# Fitting a nanobody to the strands of a bacterial OB fold

A surface built from beta strands poses a mixed chemical problem. Oily side chains sit beside charged ones and exposed backbone, and a binder must cover the first without leaving the others short of polar partners. Our target is an OB-fold domain-containing protein from Sutterella sp. AM11-39, and our binder is a nanobody. Every structure and binding effect here is a computational prediction, not a measurement.

Target sequence: MSNLKSMTLAAAALGILAAAPIQAQFVSDKPAVAVTTVAELLKNGKQDQEASLEGFIVEQVKRKKYVFADETGRIIAEIPDKVFQGQRVDPKTKIRIEGELELEYAEKETIDVYRLTVLPAAP

Starting nanobody: QVQLQESGGGLEQAGDSLRLSCAASGLTSSNDVIGWFRQAPGKEREFVAYIYRNVPLTYYTNSVKGRFTISRDNAKNTVYLQMNSLKPEDTAVYYCARLKNLSGTFTEKDYAYWGQGTQVTVSS

Computed backbone of the complex, before any changes:
């Protein structure tokens, strides 16, 4: 009695999974939208508006929540651990964050970050 | 609590330099921001400059860029405003203050814990 023929039936079932599409995505380092400032975003930003900001993480205030600052102001950034991509970020590390603005009526404005890029130090 | 005390004001001639100090106590957060403001006679208090404790960010209002320099000595909990090329328009009471909010801009309403002020007078 050979059981190897039974394994071929199991392999045929896995053939459905092999038909799953393979997607290769090119991801550019350039921001999807022009870089703006915290003050501009807080003054004129719209709910769910995509924004690109450059500045610094000042401190972590809660799990996945950070104070982000540029020369114009401060905003709470929600940054999932996976968005850091193992990059080392301290208060002296200049970064670009890209995310969507959340305008809560009772809470402070936040940016929900989906990409973080470490920038070179200023000359 | 937080206490701020300005010093170093005085009477100067146009073109002279003066350094103001803001001694701070009770600052415990790594995100502390100290700002300088000034109020000329009969005018609203206006923002001059700010400095962060732990990130490399400073900012200056346009009228003082290139003439004033803000700095800090964290070991002494002191912020300095070096004022060069003084003009009569710089005459004001100068205040330092600590930023109160984790989010927002750097306008006067976002600051708390104000010092008593120090007079700077610049004659022609």
């Amino acid at each position: 009695m050979s059981n190897l023929k039974s394994m071929t039936l199991a392999a045929a079932a896995l053939g459905i999974l092999a038909a799953a599409p393979i997607q290769a995505q090119f991801v550019s380092d350039k921001p999807a939208v022009a870089v703006t400032t915290v003050a501009e975003l807080l003054k004129n930003g719209k709910q769910d508006q995509e924004a690109s900001l450059e500045g610094f993480i000042v401190e972590q205030v809660k799990r996945k929540k950070y104070v982000f600052a540029d020369e114009t102001g401060r905003i709470i950034a929600e940054i999932p651990d996976k968005v850091f991509q193992g990059q080392r970020v301290d208060p002296k590390t200049k970064i670009r964050i890209e995310g969507e603005l959340e305008l809560e009526y009772a809470e402070k404005e936040t940016i929900d970050v989906y990409r973080l890029t470490v920038l070179p130090a200023a000359p | 609590q937080v206490q701020l005390q300005e010093s170093g004001g005085g009477l100067e001639q146009a073109g002279d330099s003066l350094r103001l100090s803001c001694a701070a106590s009770g600052l415990t957060s790594s995100n502390d921001v100290i700002g300088w403001f000034r109020q000329a006679p009969g005018k609203e208090r206006e923002f001059v400059a700010y400095i962060y404790r732990n990130v490399p960010l400073t900012y200056y209002t346009n009228s003082v860029k290139g003439r004033f320099t803000i700095s800090r000595d964290n070991a002494k909990n002191t912020v300095y405003l070096q004022m060069n090329s003084l003009k009569p328009e710089d005459t004001a009471v100068y205040y330092c203050a600590r930023l109160k909010n984790l989010s927002g801009t750097f306008t006067e309403k976002d600051y708390a814990y104000w010092g008593q002020g120090t007079q700077v007078t610049v004659s022609s």

Numbering runs sequentially along each chain, without an antibody scheme. Each round changes the reference, the best design so far. Changed residues always belong to the binder, and the residues they touch belong to the target.

## CDR3 and its surroundings

Round 1. Ser103 packs against target Ile75. Does Ser103 to Trp make a better or a worse binder?

Prediction: Neither; it stays comparable. Trp reaches Ile76 and Lys108, and its backbone hydrogen-bonds to Arg74, but binder Leu102 leaves target Val67. Gains and losses may cancel.

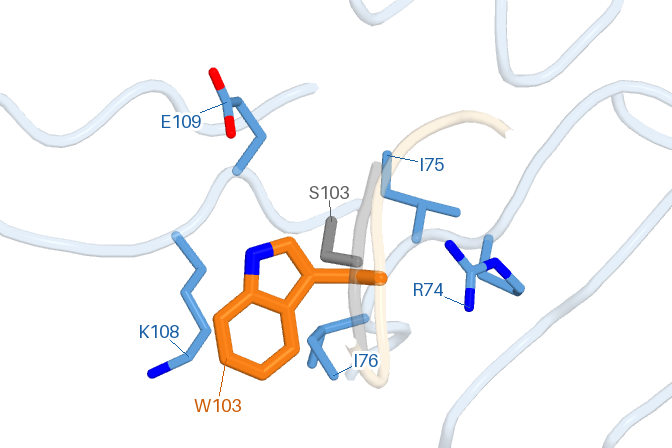
Ser103 to Trp near Arg74, Ile76 and Lys108, with the old side chain gray, the new one orange and target residues blue. In every panel, a dashed line is a polar contact in that particular model; only those that persist from model to model count as bonds in the text.

Round 2. Tyr50 hydrogen-bonds to the backbone of target Glu71. What does Tyr50 to Trp do to the complex?

Prediction: Nothing notable. Packing against Glu71 replaces the bond, apparently an even trade.

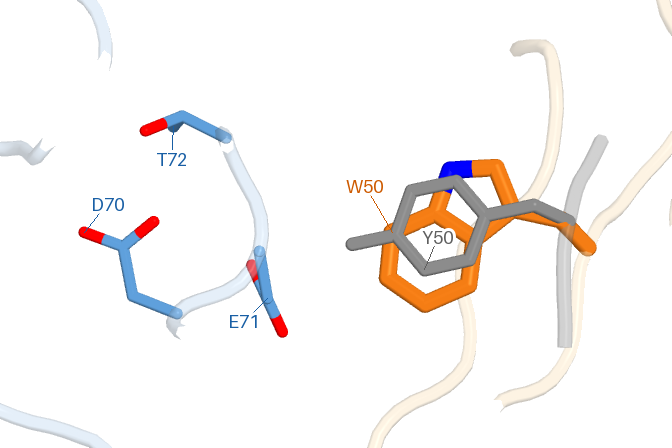
Tyr50 to Trp beside target Asp70, Glu71 and Thr72.

Round 3. Leu102 rests on target Val67. Would you keep Leu102 to Phe or drop it?

Prediction: Drop it; binding suffers. The ring meets Val61 and Lys108 instead, suggesting that it fits poorly where leucine sat.

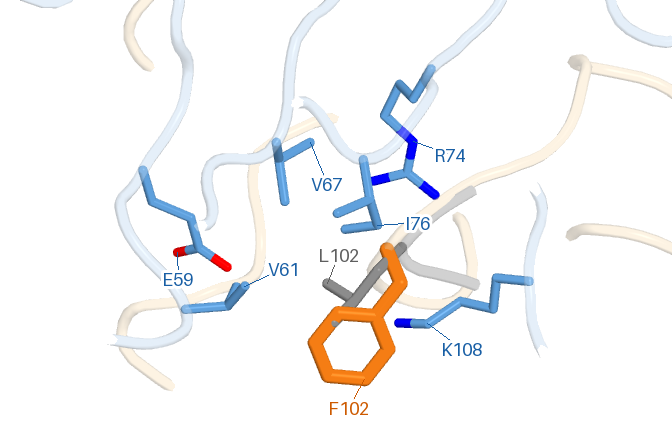
Leu102 to Phe near target Val61, Val67 and Lys108.

Round 4. Ser29 has no steady contact, Leu99 packs on target Arg74, and Gly104 pairs backbone to backbone with that arginine. Suppose we introduce Ser29 to Lys, Leu99 to Met and Gly104 to Leu. What happens?

Prediction: Binding probably weakens. Lys29 finds no partner and Met99 still touches Arg74, while Leu104 meets Lys108 and loses the pairing. Binder Asn101 also loses its Arg74 bond. Disturbed backbone bonding is a plausible cause, though no change is isolated.

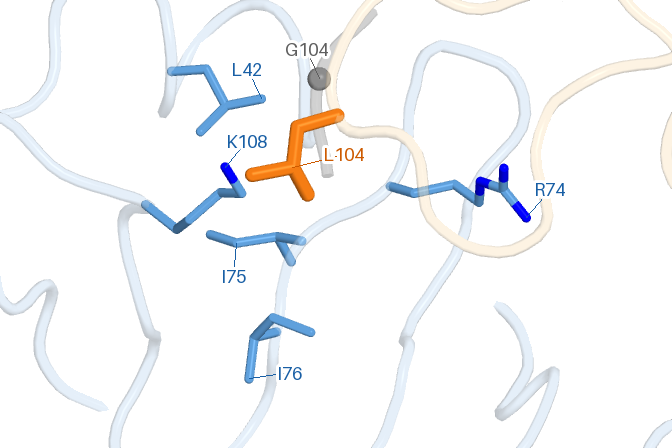
Gly104 to Leu near target Arg74 and Lys108.

## CDR2, CDR1 and the patch around target Phe56

Round 5. Tyr59 only grazes target Glu71. Is the binder better or worse with Tyr59 to Arg?

Prediction: Better, and this becomes the reference. Arg merely brushes Glu71 and Thr72, so the contacts don't explain the gain.

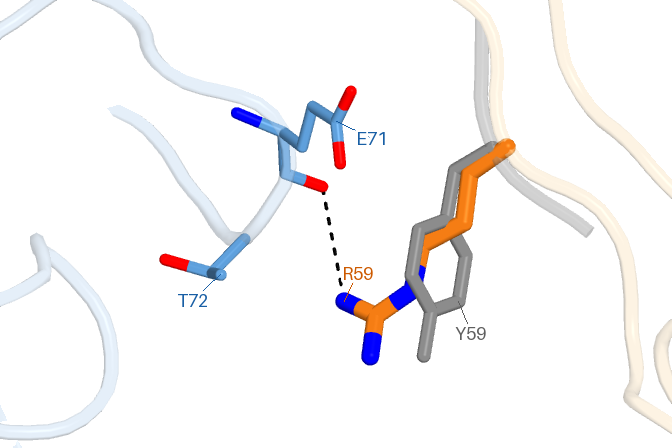
Tyr59 to Arg beside target Glu71 and Thr72.

Round 6. Leu57 nestles against target Phe56, Ala69, Asp70 and Glu71. How does Leu57 to Trp affect the strength of the complex?

Prediction: It weakens it greatly. Trp loses Ala69, and binder Pro56 comes off target Phe56. The large ring probably cannot settle as deeply and displaces its neighbor.

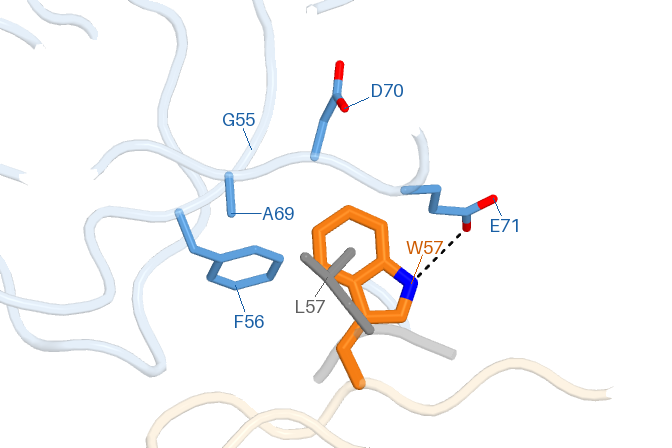
Leu57 to Trp among target Phe56, Ala69, Asp70 and Glu71.

Round 7. Pro56 packs on target Phe56 and Lys92, Leu57 occupies the same patch as before, and Phe106 lies along target Glu71 through Arg74. Keep or drop Pro56 to Ser, Leu57 to Ile and Phe106 to Glu?

Prediction: Drop them; binding suffers badly. Ile57 retains leucine's partners, but Ser56 hardly reaches Phe56 and Glu106 has no steady contact. Lost packing by the two rings is a likely explanation.

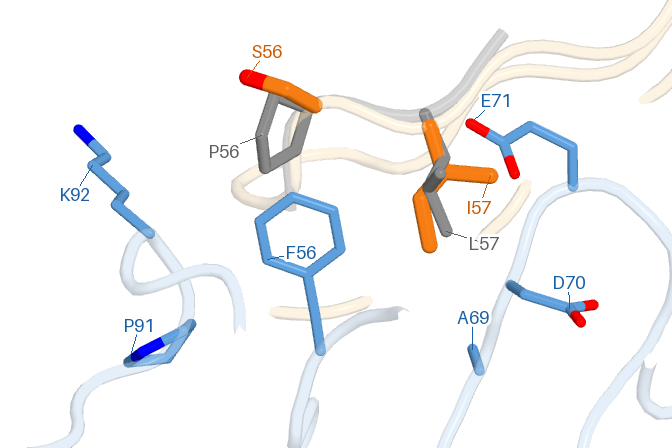
Leu57 to Ile and Pro56 to Ser near target Phe56, Ala69 and Lys92.

Round 8. Ser30 hydrogen-bonds to target Glu59. Suppose we change Ser30 to Phe. What happens to binding?

Prediction: Probably very little. The ring lies against Val58 and Glu59, perhaps compensating for the lost bond.

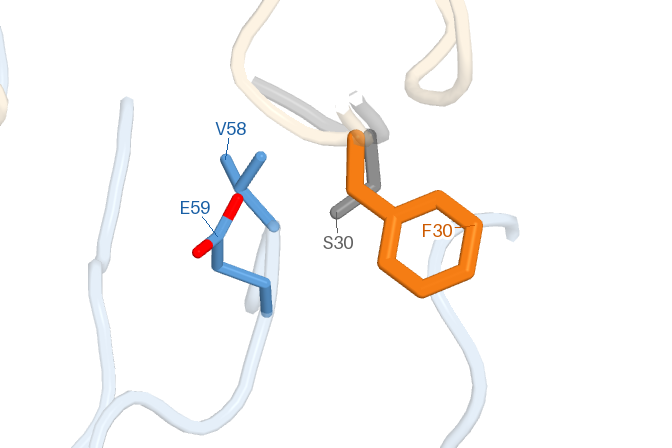
Ser30 to Phe beside target Val58 and Glu59.

## The Arg74 strand and the Pro91 loop

Round 9. Leu102 touches target Val67, while Ser103 and Gly104 bond to Arg74 through their backbones. Do Leu102 to Ile, Ser103 to Ile and Gly104 to Arg make a better or a worse binder?

Prediction: A worse one. Ile103 takes over Val67, and Arg104 keeps the backbone pairing while forming a salt bridge with Glu109. However, binder Leu99 and Thr105 lose Arg74. The new charge pair seemingly cannot pay for the rearranged loop.

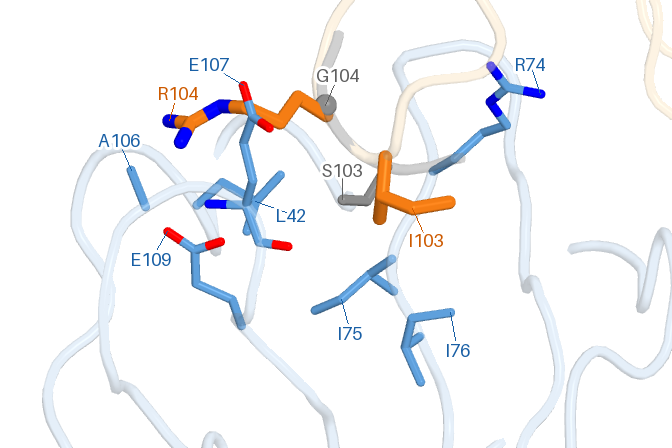
Gly104 to Arg and Ser103 to Ile near target Arg74, Ile75 and Glu109.

Round 10. Tyr52 packs on target Val58, Ala69 and Arg74. Gly104 and Thr105 bond to Arg74, and Thr105 also touches Ala39. What do Tyr52 to Leu, Gly104 to Thr and Thr105 to Leu do to the complex?

Prediction: They weaken it. Leu52 only skims Ala69, Thr104 keeps the backbone pairing, and Leu105 holds Ala39 but loses Arg74. Removing the aromatic ring may contribute.

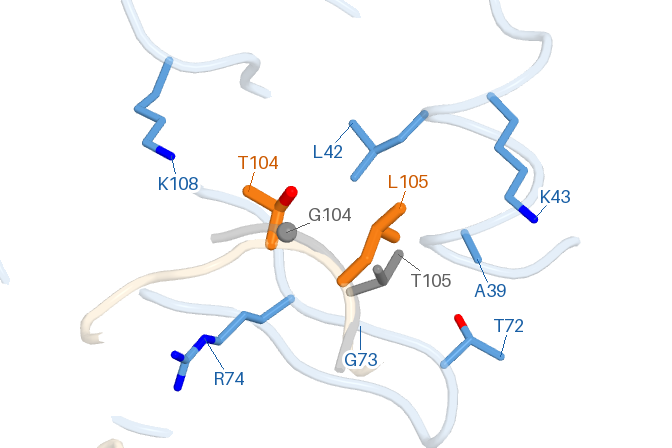
Thr105 to Leu and Gly104 to Thr near target Ala39 and Arg74.

Round 11. Asn54 touches target Val58, Pro91 and Lys92, Pro56 sits on Phe56 and Lys92, and Gly104 pairs with Arg74. Would you keep Asn54 to Asp, Pro56 to Val and Gly104 to Arg?

Prediction: Drop them; binding falls steeply. Arg104 again bridges to Glu109, but Asp54 and Val56 make only glancing contact, and binder Leu99, Leu102 and Thr105 lose packing. Both loops appear unsettled.

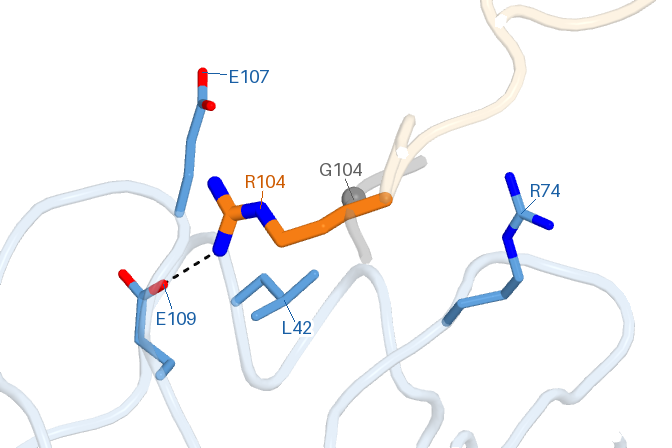
Gly104 to Arg near target Leu42, Arg74 and Glu109.

Round 12. With Pro56 still against target Phe56 and Lys92, suppose the only change is Pro56 to Tyr. What follows?

Prediction: Binding probably weakens sharply. Tyr just brushes Lys92, and binder Asn54 loses target Val58 and Pro91. Proline's rigid ring likely shapes the loop as well as packing.

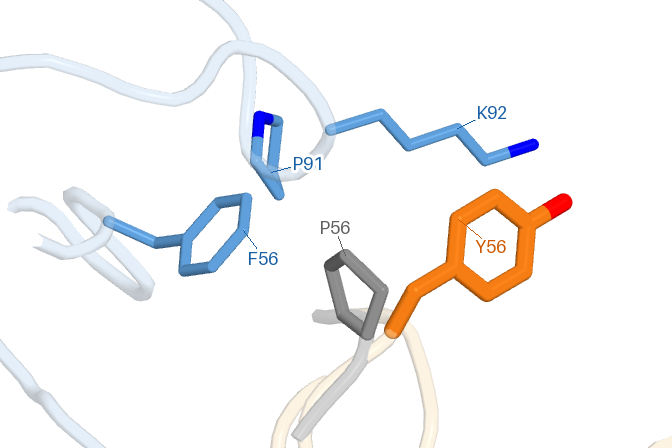
Pro56 to Tyr near target Phe56, Pro91 and Lys92.

Round 13. Thr58 grazes target Glu71, while Asn101 and Ser103 bond to Arg74 through their backbones. Better or worse with Thr58 to Arg, Asn101 to Ser and Ser103 to Thr?

Prediction: Better, so all three enter the reference. Arg58 still hardly touches Glu71. Ser101 adds a hydrogen bond to Arg74, Thr103 packs along Arg74, Ile75 and Ile76, and binder Leu102 gains Val61. A snugger CDR3 may outweigh contacts lost by binder Ser30 and Asn54, but the credit cannot be divided.

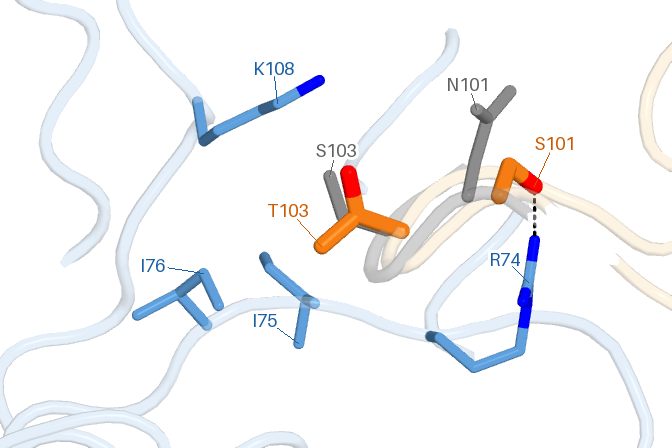
Ser103 to Thr and Asn101 to Ser beside target Arg74, Ile75 and Ile76.

Round 14. Tyr52 now packs on target Val58, Leu99 on Arg74, and Thr105 on Ala39 while bonding to Arg74. What do Tyr52 to Phe, Leu99 to Phe and Thr105 to Asp do to the complex?

Prediction: They weaken it greatly. All three keep their packing partners, but binder positions 101, 103 and 105 each lose a bond to Arg74. Added bulk or charge may pull CDR3 out of alignment.

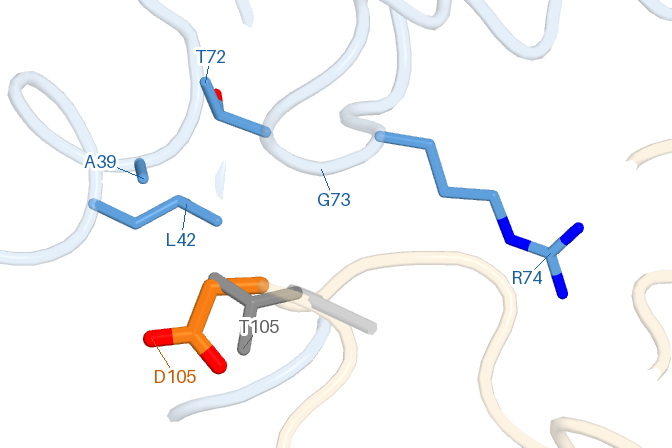
Thr105 to Asp near target Ala39 and Arg74.

## Around target Glu71 and Lys92

Round 15. Leu57 covers the target's Phe56 patch, Arg59 now packs on Glu71, and Thr105 touches Ala39 and Arg74. Keep or drop Leu57 to Gly, Arg59 to Phe and Thr105 to Gly?

Prediction: Drop them; binding suffers severely. No reliable bound arrangement emerges, so new contacts cannot be read. The glycines plausibly remove packing and loosen both loops.

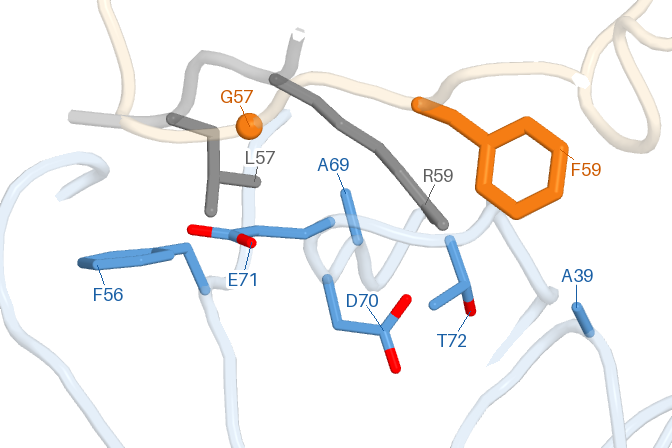
Leu57 to Gly and Arg59 to Phe near target Phe56 and Glu71.

Round 16. Tyr50 still bonds to the backbone of target Glu71. Suppose we try Tyr50 to Trp in this reference. What happens?

Prediction: Probably little change. Packing again replaces the bond, suggesting that either aromatic serves.

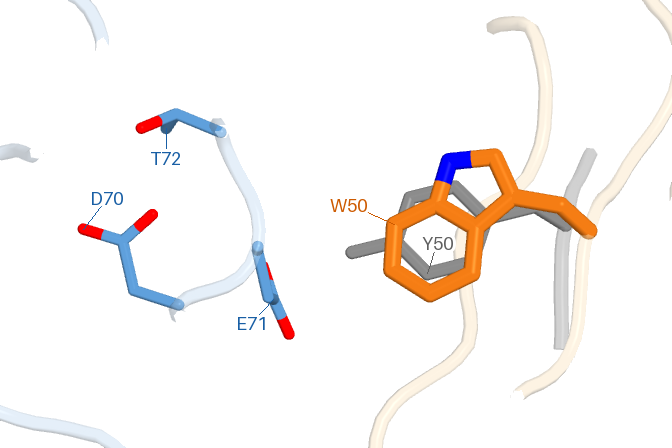
Tyr50 to Trp beside target Glu71 and Thr72.

Round 17. Arg59 lies against target Glu71. Does Arg59 to His make a better or a worse binder?

Prediction: Neither. His only grazes Glu71 and is usually uncharged, so a full positive charge seems unnecessary here.

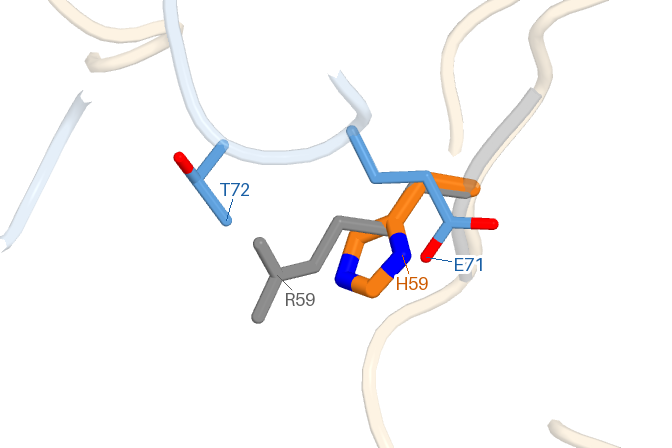
Arg59 to His beside target Glu71 and Thr72.

Round 18. Asn54 now bonds to target Lys92 through its backbone. What does Asn54 to Ile do to the complex?

Prediction: It strengthens it, giving a new reference. Ile packs on Lys92, probably along the lysine's hydrocarbon stem. Elsewhere, binder Asp110 gains a salt bridge with target Arg74, while binder Thr105 loses its bond there.

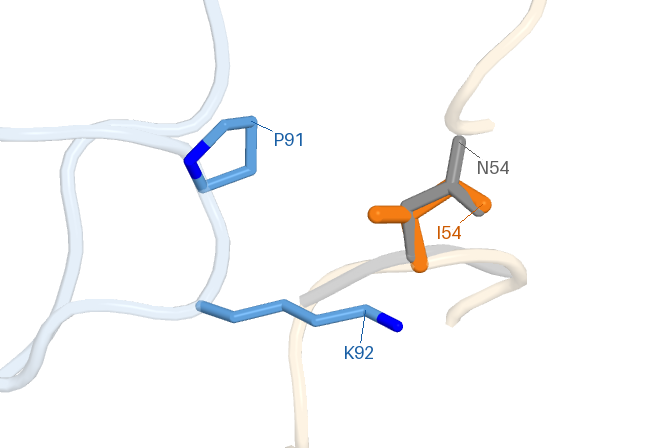
Asn54 to Ile beside target Pro91 and Lys92.

## What this target wants

The best design carries Asn54 to Ile, Thr58 to Arg, Tyr59 to Arg, Asn101 to Ser and Ser103 to Thr. It is predicted to bind far better than the start, with a confidently modelled interface.

Final nanobody: QVQLQESGGGLEQAGDSLRLSCAASGLTSSNDVIGWFRQAPGKEREFVAYIYRIVPLRRYTNSVKGRFTISRDNAKNTVYLQMNSLKPEDTAVYYCARLKSLTGTFTEKDYAYWGQGTQVTVSS

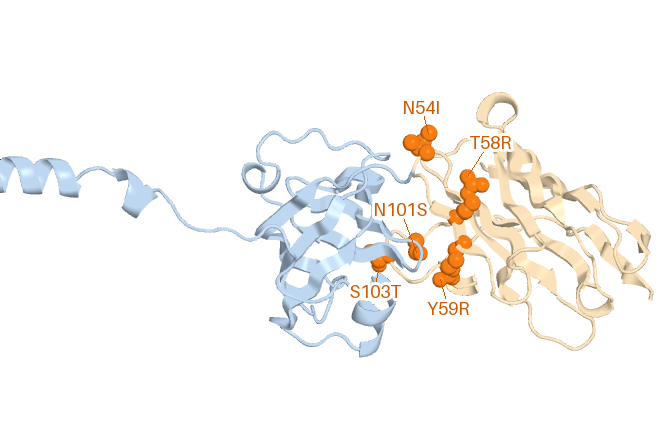
The final complex, with the target pale blue, the binder pale orange and changed side chains as orange spheres.

The predictions favor two anchors. In CDR2, binder Val55, Pro56 and Leu57 form a compact nonpolar cluster on target Phe56, with Ile54 against target Lys92. In CDR3, small binder residues Ser101, Thr103 and Gly104 hydrogen-bond to target Arg74, while Leu99 and Phe106 pack against it and Asp110 offers an opposite charge. Binder Leu102 covers target Val61 and Val67.

Binder positions 30 and 50 look more forgiving, and 59 accepts Arg or His. The predictions argue against large aromatics at binder positions 56, 57 and 102. Every variant replacing Gly104, Thr105 or Tyr52 also fares worse, though always alongside other changes. Above all, they favor keeping both loops seated, since even a new salt bridge does not rescue variants that lose their existing packing.